Nanobody mutations against a Pseudonocardia STAS domain

A proline, set between an arginine and a valine in a loop that runs on to a tryptophan, was the landmark of this site on a STAS domain-containing protein from Pseudonocardia. The binder was a nanobody. All structures and outcomes here were computed, not measured in an assay.

Target sequence: MDDRDAKVVALPSLREYPGGTPLELRAVRPVPWLALLLMAGEIDLTNCFEMGSWVESHAADRVVVDLTCVELLAACGARRLAEAQETFRRRGSEMRVVVSGDPLQEQLLRVVGSFDLHGSVASACRER

Starting binder: EVQLVESGGGLVQAGGSLRLSCVASGITLDGNVLAWYRQPPGNERDWVATIFGDLLLYADSVKGRFTVSRDNAKNTLYLQMNSLEPEDTATYYCWDIVEDIWGQGTLVTVSS

Computed backbone of the complex, before any changes:
């Protein structure tokens, strides 16, 4: 088990969403000032709006979006995350993103926005 | 069924130390997100410390005095409390953040 899987909260069970694309979303608050948003499965046109709205619904000084179990991130999902990051910035919050190690995912995120990318949840949560 | 049971609370003089234990059943603590909270008399629950894999996080009010740790073989979460102050008087709870399960609490009273 690599460090990403061993260091993350017990991964959410994958479940199918209406429309056949399996995406699981789970939020935990390891500490009161941090929301950890866990995602597993595929993010595409069928669910990217719901995913983005869900992300924006969380309030914390720091929001960490964990993409380590996201098997597919379509451009629409990355754009929704960029919009969420801007929303948090306006609220005085910061957003950090944990990448899966997939070079295509990381490249897409770098093209779409100025995300604070981390290789592990521990890195993204360290230092408050 | 997941259950958390705290122990180790009691009466202690200011400057003293106590170690609290939280024994889990029905869940493996390894890789989990676990926290200590405390509720001072007549107040809301306040966050104390969180252990999340190798990451240890502490409230500013306890940093340097309290240490959270985990013993996976005993399935037990610990809170070592040193240099106790009267303001640390509270009922201490452990919390499994992922399963959203709280223990019943253990009372710590710090006399001046």
């Amino acid at each position: 088990m690599d460090d990403r899987d061993a260091k993350v909260v017990a991964l959410p069970s994958l479940r199918e969403y209406p429309g056949g694309t399996p995406l699981e979303l789970r939020a935990v608050r390891p500490v009161p000032w941090l929301a950890l948003l866990l995602m597993a499965g595929e993010i595409d046109l069928t669910n990217c709006f719901e995913m983005g709205s869900w992300v924006e619904s969380h309030a914390a000084d720091r929001v960490v979006v964990d993409l380590t179990c996201v098997e597919l991130l379509a451009a629409c999902g990355a754009r929704r995350l960029a919009e969420a990051q801007e929303t948090f910035r306006r609220r005085g919050s910061e957003m950090r993103v944990v990448v899966s190690g997939d070079p295509l995912q990381e490249q897409l995120l770098r093209v779409v926005g100025s995300f604070d990318l981390h290789g592990s949840v521990a890195s993204a949560c360290r230092e408050r | 069924e997941v259950q958390l049971v705290e122990s180790g609370g009691g009466l202690v003089q200011a400057g003293g130390s106590l170690r609290l234990s939280c024994v889990a059943s029905g869940i493996t603590l390894d890789g989990n997100v676990l926290a200590w909270y405390r509720q001072p008399p007549g107040n809301e629950r306040d966050w104390v410390a969180t252990i999340f894999g190798d990451l240890l996080l502490y409230a500013d009010s306890v940093k340097g005095r309290f240490t959270v740790s985990r013993d996976n073989a005993k399935n037990t979460l610990y809170l070592q409390m040193n240099s106790l102050e009267p303001e640390d008087t509270a009922t201490y709870y452990c919390w499994d953040i992922v399963e959203d399960i709280w223990g019943q609490g253990t009372l710590v009273t710090v006399s001046s």

Numbering is sequential along each chain, not by an antibody scheme. Each trial was made on and compared with the baseline, the best design so far, and only improvements were carried forward.

Trial 1 changed G to S at position 31 in the binder's CDR1 and L to Q at position 57 in CDR2. The starting design had no reliable pose, so neither old residue had known contacts. In silico, the pair lowered affinity for the target. The variant could not be placed reliably either, leaving no structural explanation.

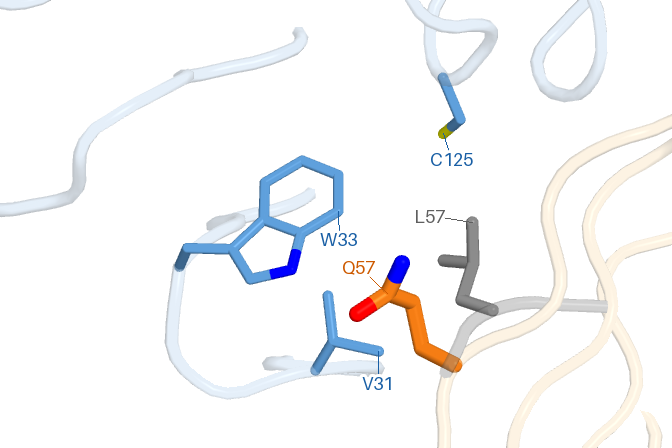
L to Q at position 57 near target V31, W33 and C125, with the old side chain gray, the new one orange and target residues blue. These views use one predicted model apiece and draw its polar contacts as dashes; the text counts only contacts that most of the models share.

Trial 2 changed D to R at position 30 in CDR1, again with no contacts to go on. Against the baseline, predicted binding was about the same. The pose remained uncertain, and the charge reversal was not kept.

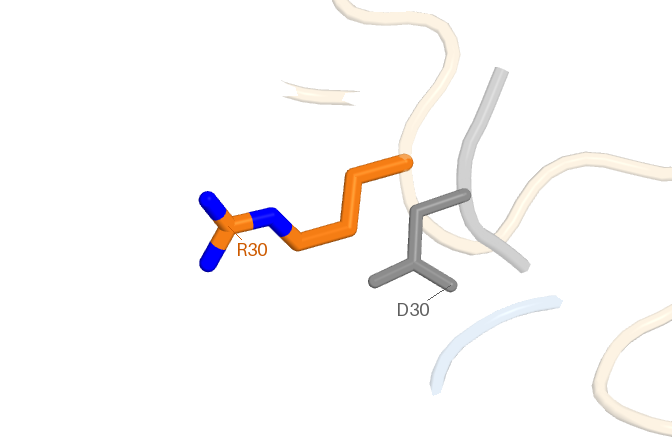
D to R at position 30, with no target residue close enough to be drawn.

Trial 3 changed V to I at position 33 in CDR1 and D to E at position 54 in CDR2, both still unplaced on the target. Compared with the baseline, the pair produced tighter predicted binding and was carried forward. A credible pose appeared, with binder I33 against target P30 and E54 making no lasting contact. The extra carbon of isoleucine may have helped cover the proline ring, but neither mutation was tested alone.

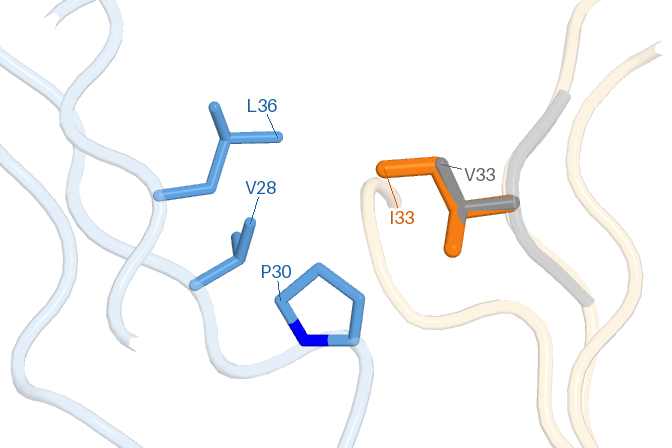
V to I at position 33 near target V28, P30 and L36, with the old binder laid onto the new pose.

Trial 4 changed F to W at position 52 in CDR2 and I to V at position 97 in CDR3. F52 had touched target V121, and I97 had lain along V28, R29 and P30. Introduced together, the mutations left modelled affinity about the same and were not kept. In a shifted pose, W52 reached target V9, P30, L36, V121 and C125, while V97 only grazed its three partners. A gain at one position may have offset a loss at the other.

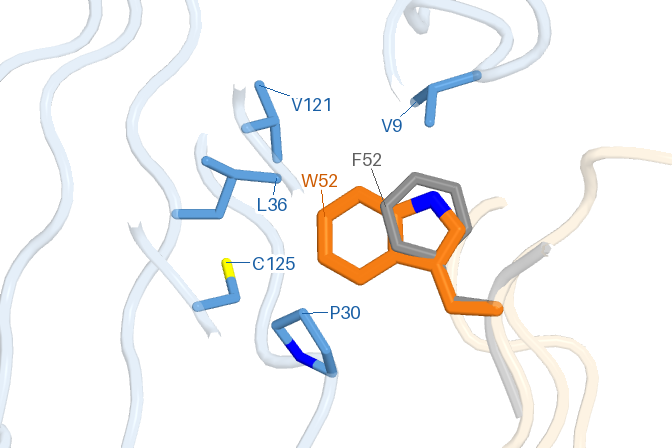
F to W at position 52 near target V9, P30, L36, V121 and C125, with the old binder laid onto the new pose.

Trial 5 changed L to F at position 57, where the leucine had touched target V31. With this variant in place, the binder was predicted to bind far more tightly, and it became the baseline. F57 kept V31 and added target W33 and E127. As the pose shifted, binder F52 gained P30 and L36, though I97 lost V28. The broad aromatic ring probably bridged the target's loop and its C-terminal end better than leucine could.

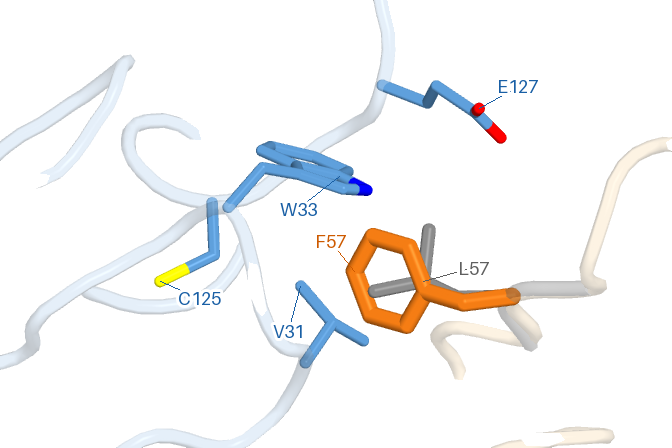
L to F at position 57 near target V31, W33, C125 and E127, with the old binder laid onto the new pose.

Trial 6 changed T to F at position 50 and F to V at position 52, both in CDR2. T50 had hydrogen-bonded to the backbone of target P30 and rested on P30 and V31, while F52 had touched P30, L36, V121 and C125. Where these mutations were made, computed affinity slipped. F50 reached target L34 and C125 but could not make the hydrogen bond, and V52 touched only V121, A122 and C125. The binder shifted, gaining contacts with target R26, V28 and V121, but its I33 left P30 and its F57 left V31. A weaker hold on that loop was a plausible cause.

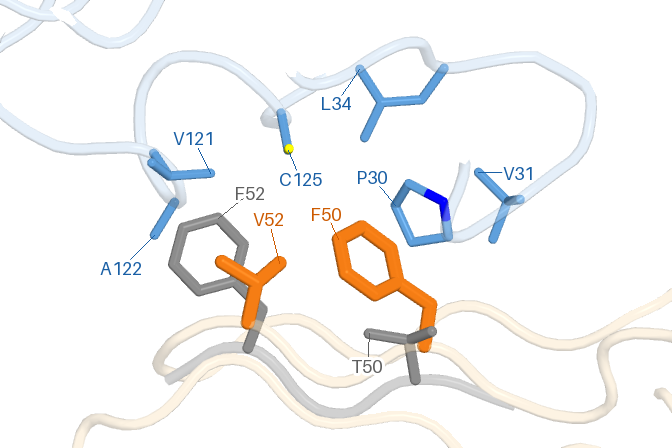
T to F at position 50 and F to V at position 52 near target P30, V31, L34, V121, A122 and C125, with the old binder laid onto the new pose.

Trial 7 changed L to N at position 56 and F to L at position 57 in CDR2. L56 had only brushed target E127, whereas F57 had covered V31, W33 and E127. In silico, the pair sharply lowered affinity. N56 found no steady partner, L57 lost W33, and the pose moved, taking binder F52 off L36 and L55 off A122. Since this reversed trial 5, losing the ring probably explained much of the drop.

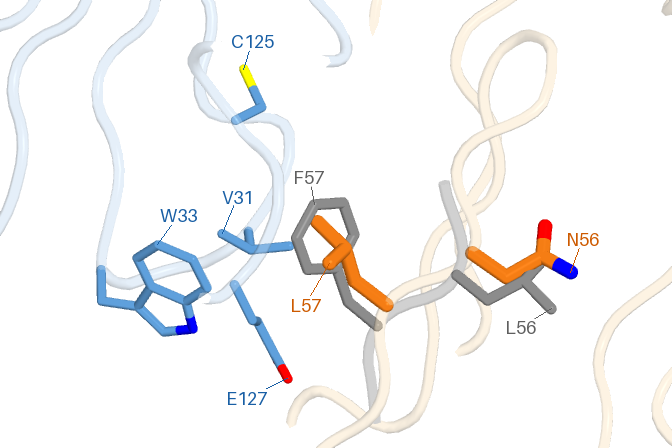
L to N at position 56 and F to L at position 57 near target V31, W33, C125 and E127.

Trial 8 changed F to T at position 52 and L to D at position 55 in CDR2. F52 had touched target P30, L36, V121 and C125, and L55 had rested on A122, C125 and R126. Against the baseline, predicted binding was far worse. No reliable pose remained. Two short polar side chains were probably poor cover for this largely nonpolar patch, even with an arginine nearby.

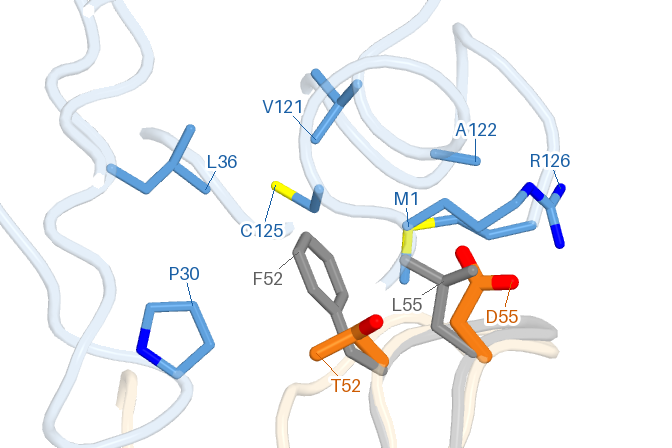
F to T at position 52 and L to D at position 55 near target M1, P30, L36, V121, A122, C125 and R126, with the variant laid onto the earlier design's pose.

Trial 9 changed I to M at position 33 and F to Y at position 52. I33 had touched target V9 and P30, and F52 had spanned P30, L36, V121 and C125. Compared with the baseline, the pair produced much looser modelled binding. In a shifted pose, M33 traded V9 for V28, Y52 kept only L36, and binder F57 traded E127 for C125. The tyrosine hydroxyl may have been hard to bury among nonpolar residues, though the methionine could also have contributed.

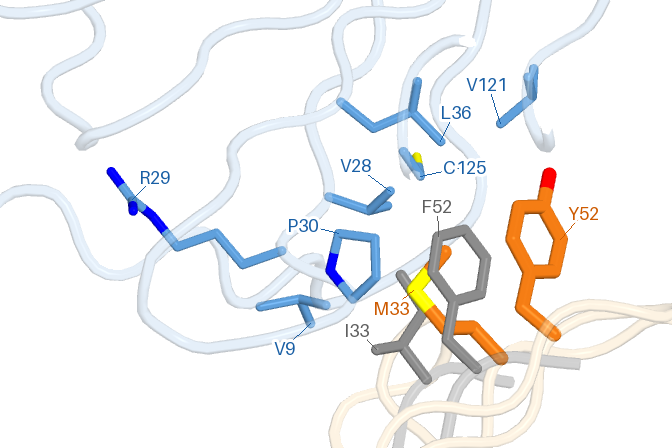
I to M at position 33 and F to Y at position 52 near target V9, V28, R29, P30, L36, V121 and C125.

Trial 10 changed G to P at position 31 and T to A at position 50. G31 had made no steady contact, while T50 had touched target P30 and V31 and hydrogen-bonded to the P30 backbone. Introduced together, the mutations severely compromised predicted affinity. Binder P31 only grazed target V9, A50 hardly reached its partners, and the pose moved, with L55 losing R126. The missing hydroxyl, a stiffened CDR1 or both could have been responsible.

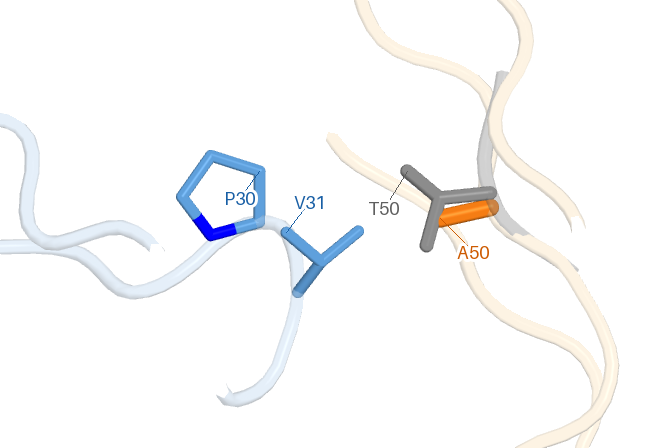
T to A at position 50 near target P30 and V31.

Trial 11 changed F to M at position 52 and V to T at position 98 in CDR3. F52 had touched target P30, L36, V121 and C125, while V98 had rested on V9 and hydrogen-bonded through its backbone to R26. With this variant in place, the binder was expected to bind more tightly, and both mutations were carried forward. M52 touched only P30 and C125. T98 kept the valine's contacts and added a hydrogen bond to the backbone of target V8, and binder I97 regained V28. Threonine offered valine's shape plus a hydroxyl, a plausible gain, although its share could not be separated from methionine's.

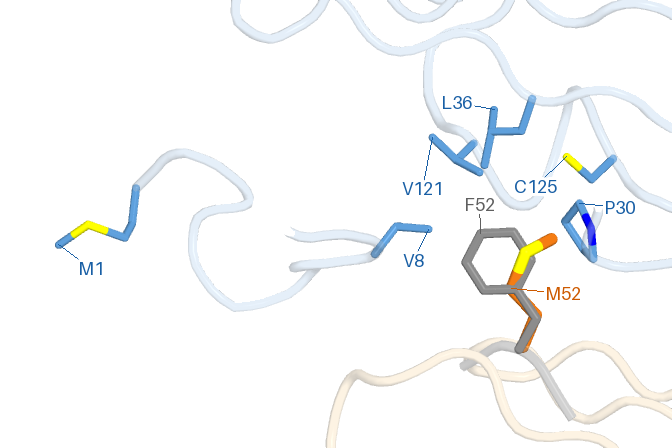
F to M at position 52 near target M1, V8, P30, L36, V121 and C125.

Trial 12 changed T to S at position 28 in CDR1, where the threonine had no lasting target contact. Where this mutation was made, computed affinity was essentially preserved, and the baseline stood. The serine found no partner either, as expected for a position outside the interface.

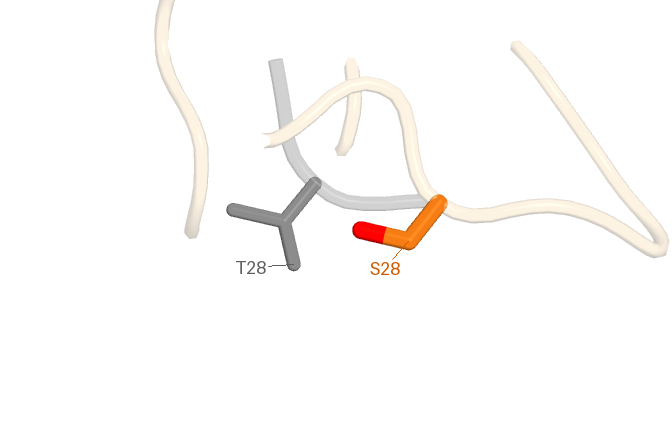
T to S at position 28, with no target residue close enough to be drawn.

Trial 13 changed I to L at position 33 and T to V at position 50. I33 had touched target V8 and P30, and T50 had held P30 and V31 with its packing and hydrogen bond. In silico, the pair greatly lowered affinity. L33 moved to target V121, and V50 kept the packing without the bond. In the shifted pose, binder Y37 bonded to the P30 backbone and D100 paired with R26, but F57 lost V31 and K63 lost its salt bridge to E127. Either the altered branching or the missing hydroxyl may have unseated the binder.

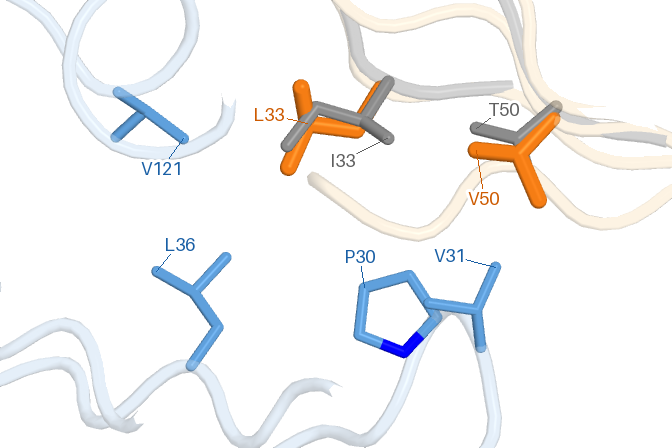
I to L at position 33 and T to V at position 50 near target P30, V31, L36 and V121, with the old binder laid onto the new pose.

Trial 14 changed F to S at position 57, where the ring had covered target V31, W33, C125 and E127. Against the baseline, predicted binding was far worse. S57 only skimmed V31, binder L55 lost A122, and the salt bridge from binder K63 to E127 disappeared. Serine was probably too small to fill the space, and the ring appeared to have supported neighboring contacts too.

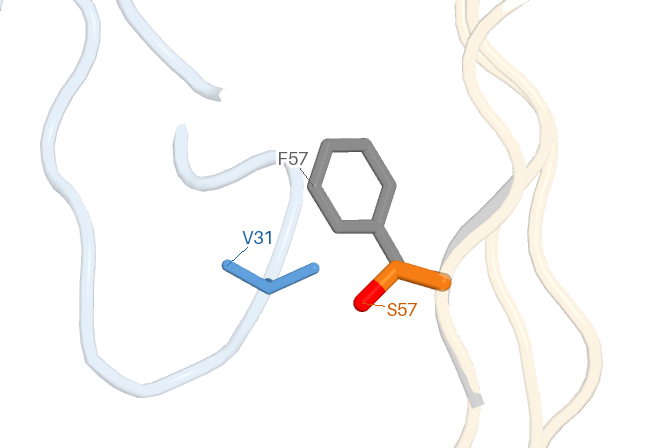
F to S at position 57 near target V31, with the old binder laid onto the new pose.

Trial 15 changed T to W at position 50 and T to V at position 98. These threonines had hydrogen-bonded to the target backbone at P30 and V8, respectively, besides packing on P30, V31 and V9. Compared with the baseline, the pair produced much looser predicted binding. The variant had no dependable pose. Both hydroxyls were gone, and since earlier designs had docked with V98, crowding by the tryptophan was the likelier reason for losing the pose.

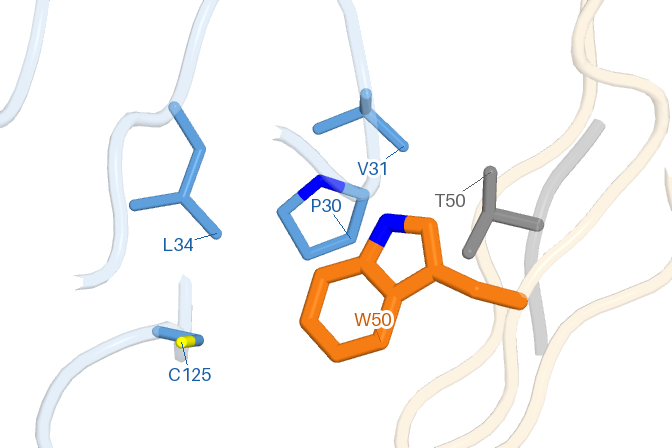
T to W at position 50 near target P30, V31, L34 and C125.

Trial 16 changed I to F at position 97, where the isoleucine had touched target V28 and P30. Introduced into the binder, the mutation badly compromised modelled affinity. F97 kept V28 but lost P30. The flat, rigid ring probably fitted this spot less well than a branched aliphatic side chain.

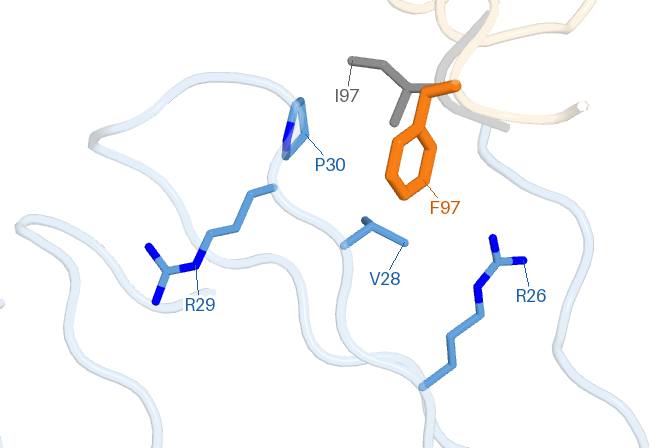
I to F at position 97 near target R26, V28, R29 and P30.

Trial 17 changed M to W at position 52 and I to V at position 97. M52 had touched target P30 and C125, and I97 had touched V28 and P30. With this variant in place, the binder was predicted to bind more loosely. W52 hydrogen-bonded to the backbone of target A6 and spread over A6, V8, P30, L36, V121 and C125. However, V97 only brushed R26, V28 and R29, and binder T50 no longer packed against P30. As in trial 4, the tryptophan's wider reach brought no net gain alongside the shorter valine.

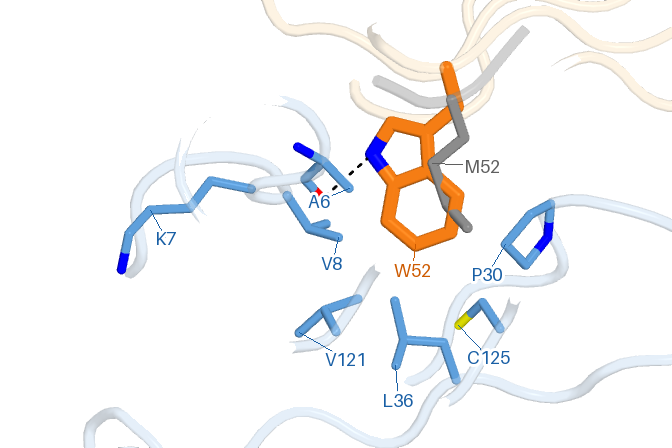
M to W at position 52 near target A6, K7, V8, P30, L36, V121 and C125.

The best design overall came from trial 11 and carried I33, M52, E54, F57 and T98. It was predicted to bind far better than the start, with a confidently modelled interface.

Final binder: EVQLVESGGGLVQAGGSLRLSCVASGITLDGNILAWYRQPPGNERDWVATIMGELLFYADSVKGRFTVSRDNAKNTLYLQMNSLEPEDTATYYCWDITEDIWGQGTLVTVSS

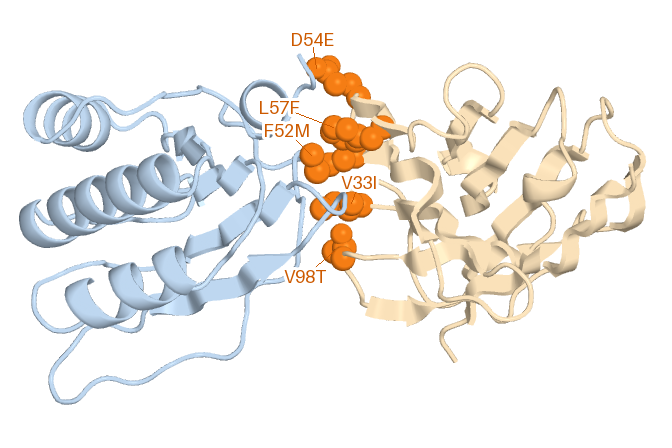
The final complex, with the target pale blue, the binder pale orange and side chains that differ from the start as orange spheres.

The predictions favored a binder that closely surrounded target P30 and V31. Binder I33, T50, M52 and I97 all met the proline, and framework W47 lay on V31 and P32. The clearest preferences, from single mutations, were for aromatic phenylalanine at position 57, spanning target V31, W33, C125 and E127, and for isoleucine over phenylalanine at position 97.

Paired mutations gave less certain support for isoleucine at position 33, nonpolar methionine or phenylalanine at 52, and leucine at 55 against the target's A122 to R126 stretch. They also favored threonines at 50 and 98, small side chains able to hydrogen-bond to the target backbone. Salt bridges from binder E54 to target R126 and from K63 to E127 completed the modelled interface.

The predictions argued against shrinking position 57, placing polar groups at 52 and 55 together, and replacing T50, whether with bulk or with a small side chain lacking its hydroxyl. Extra contacts elsewhere did not make up for a weakened hold on the target's P30 loop.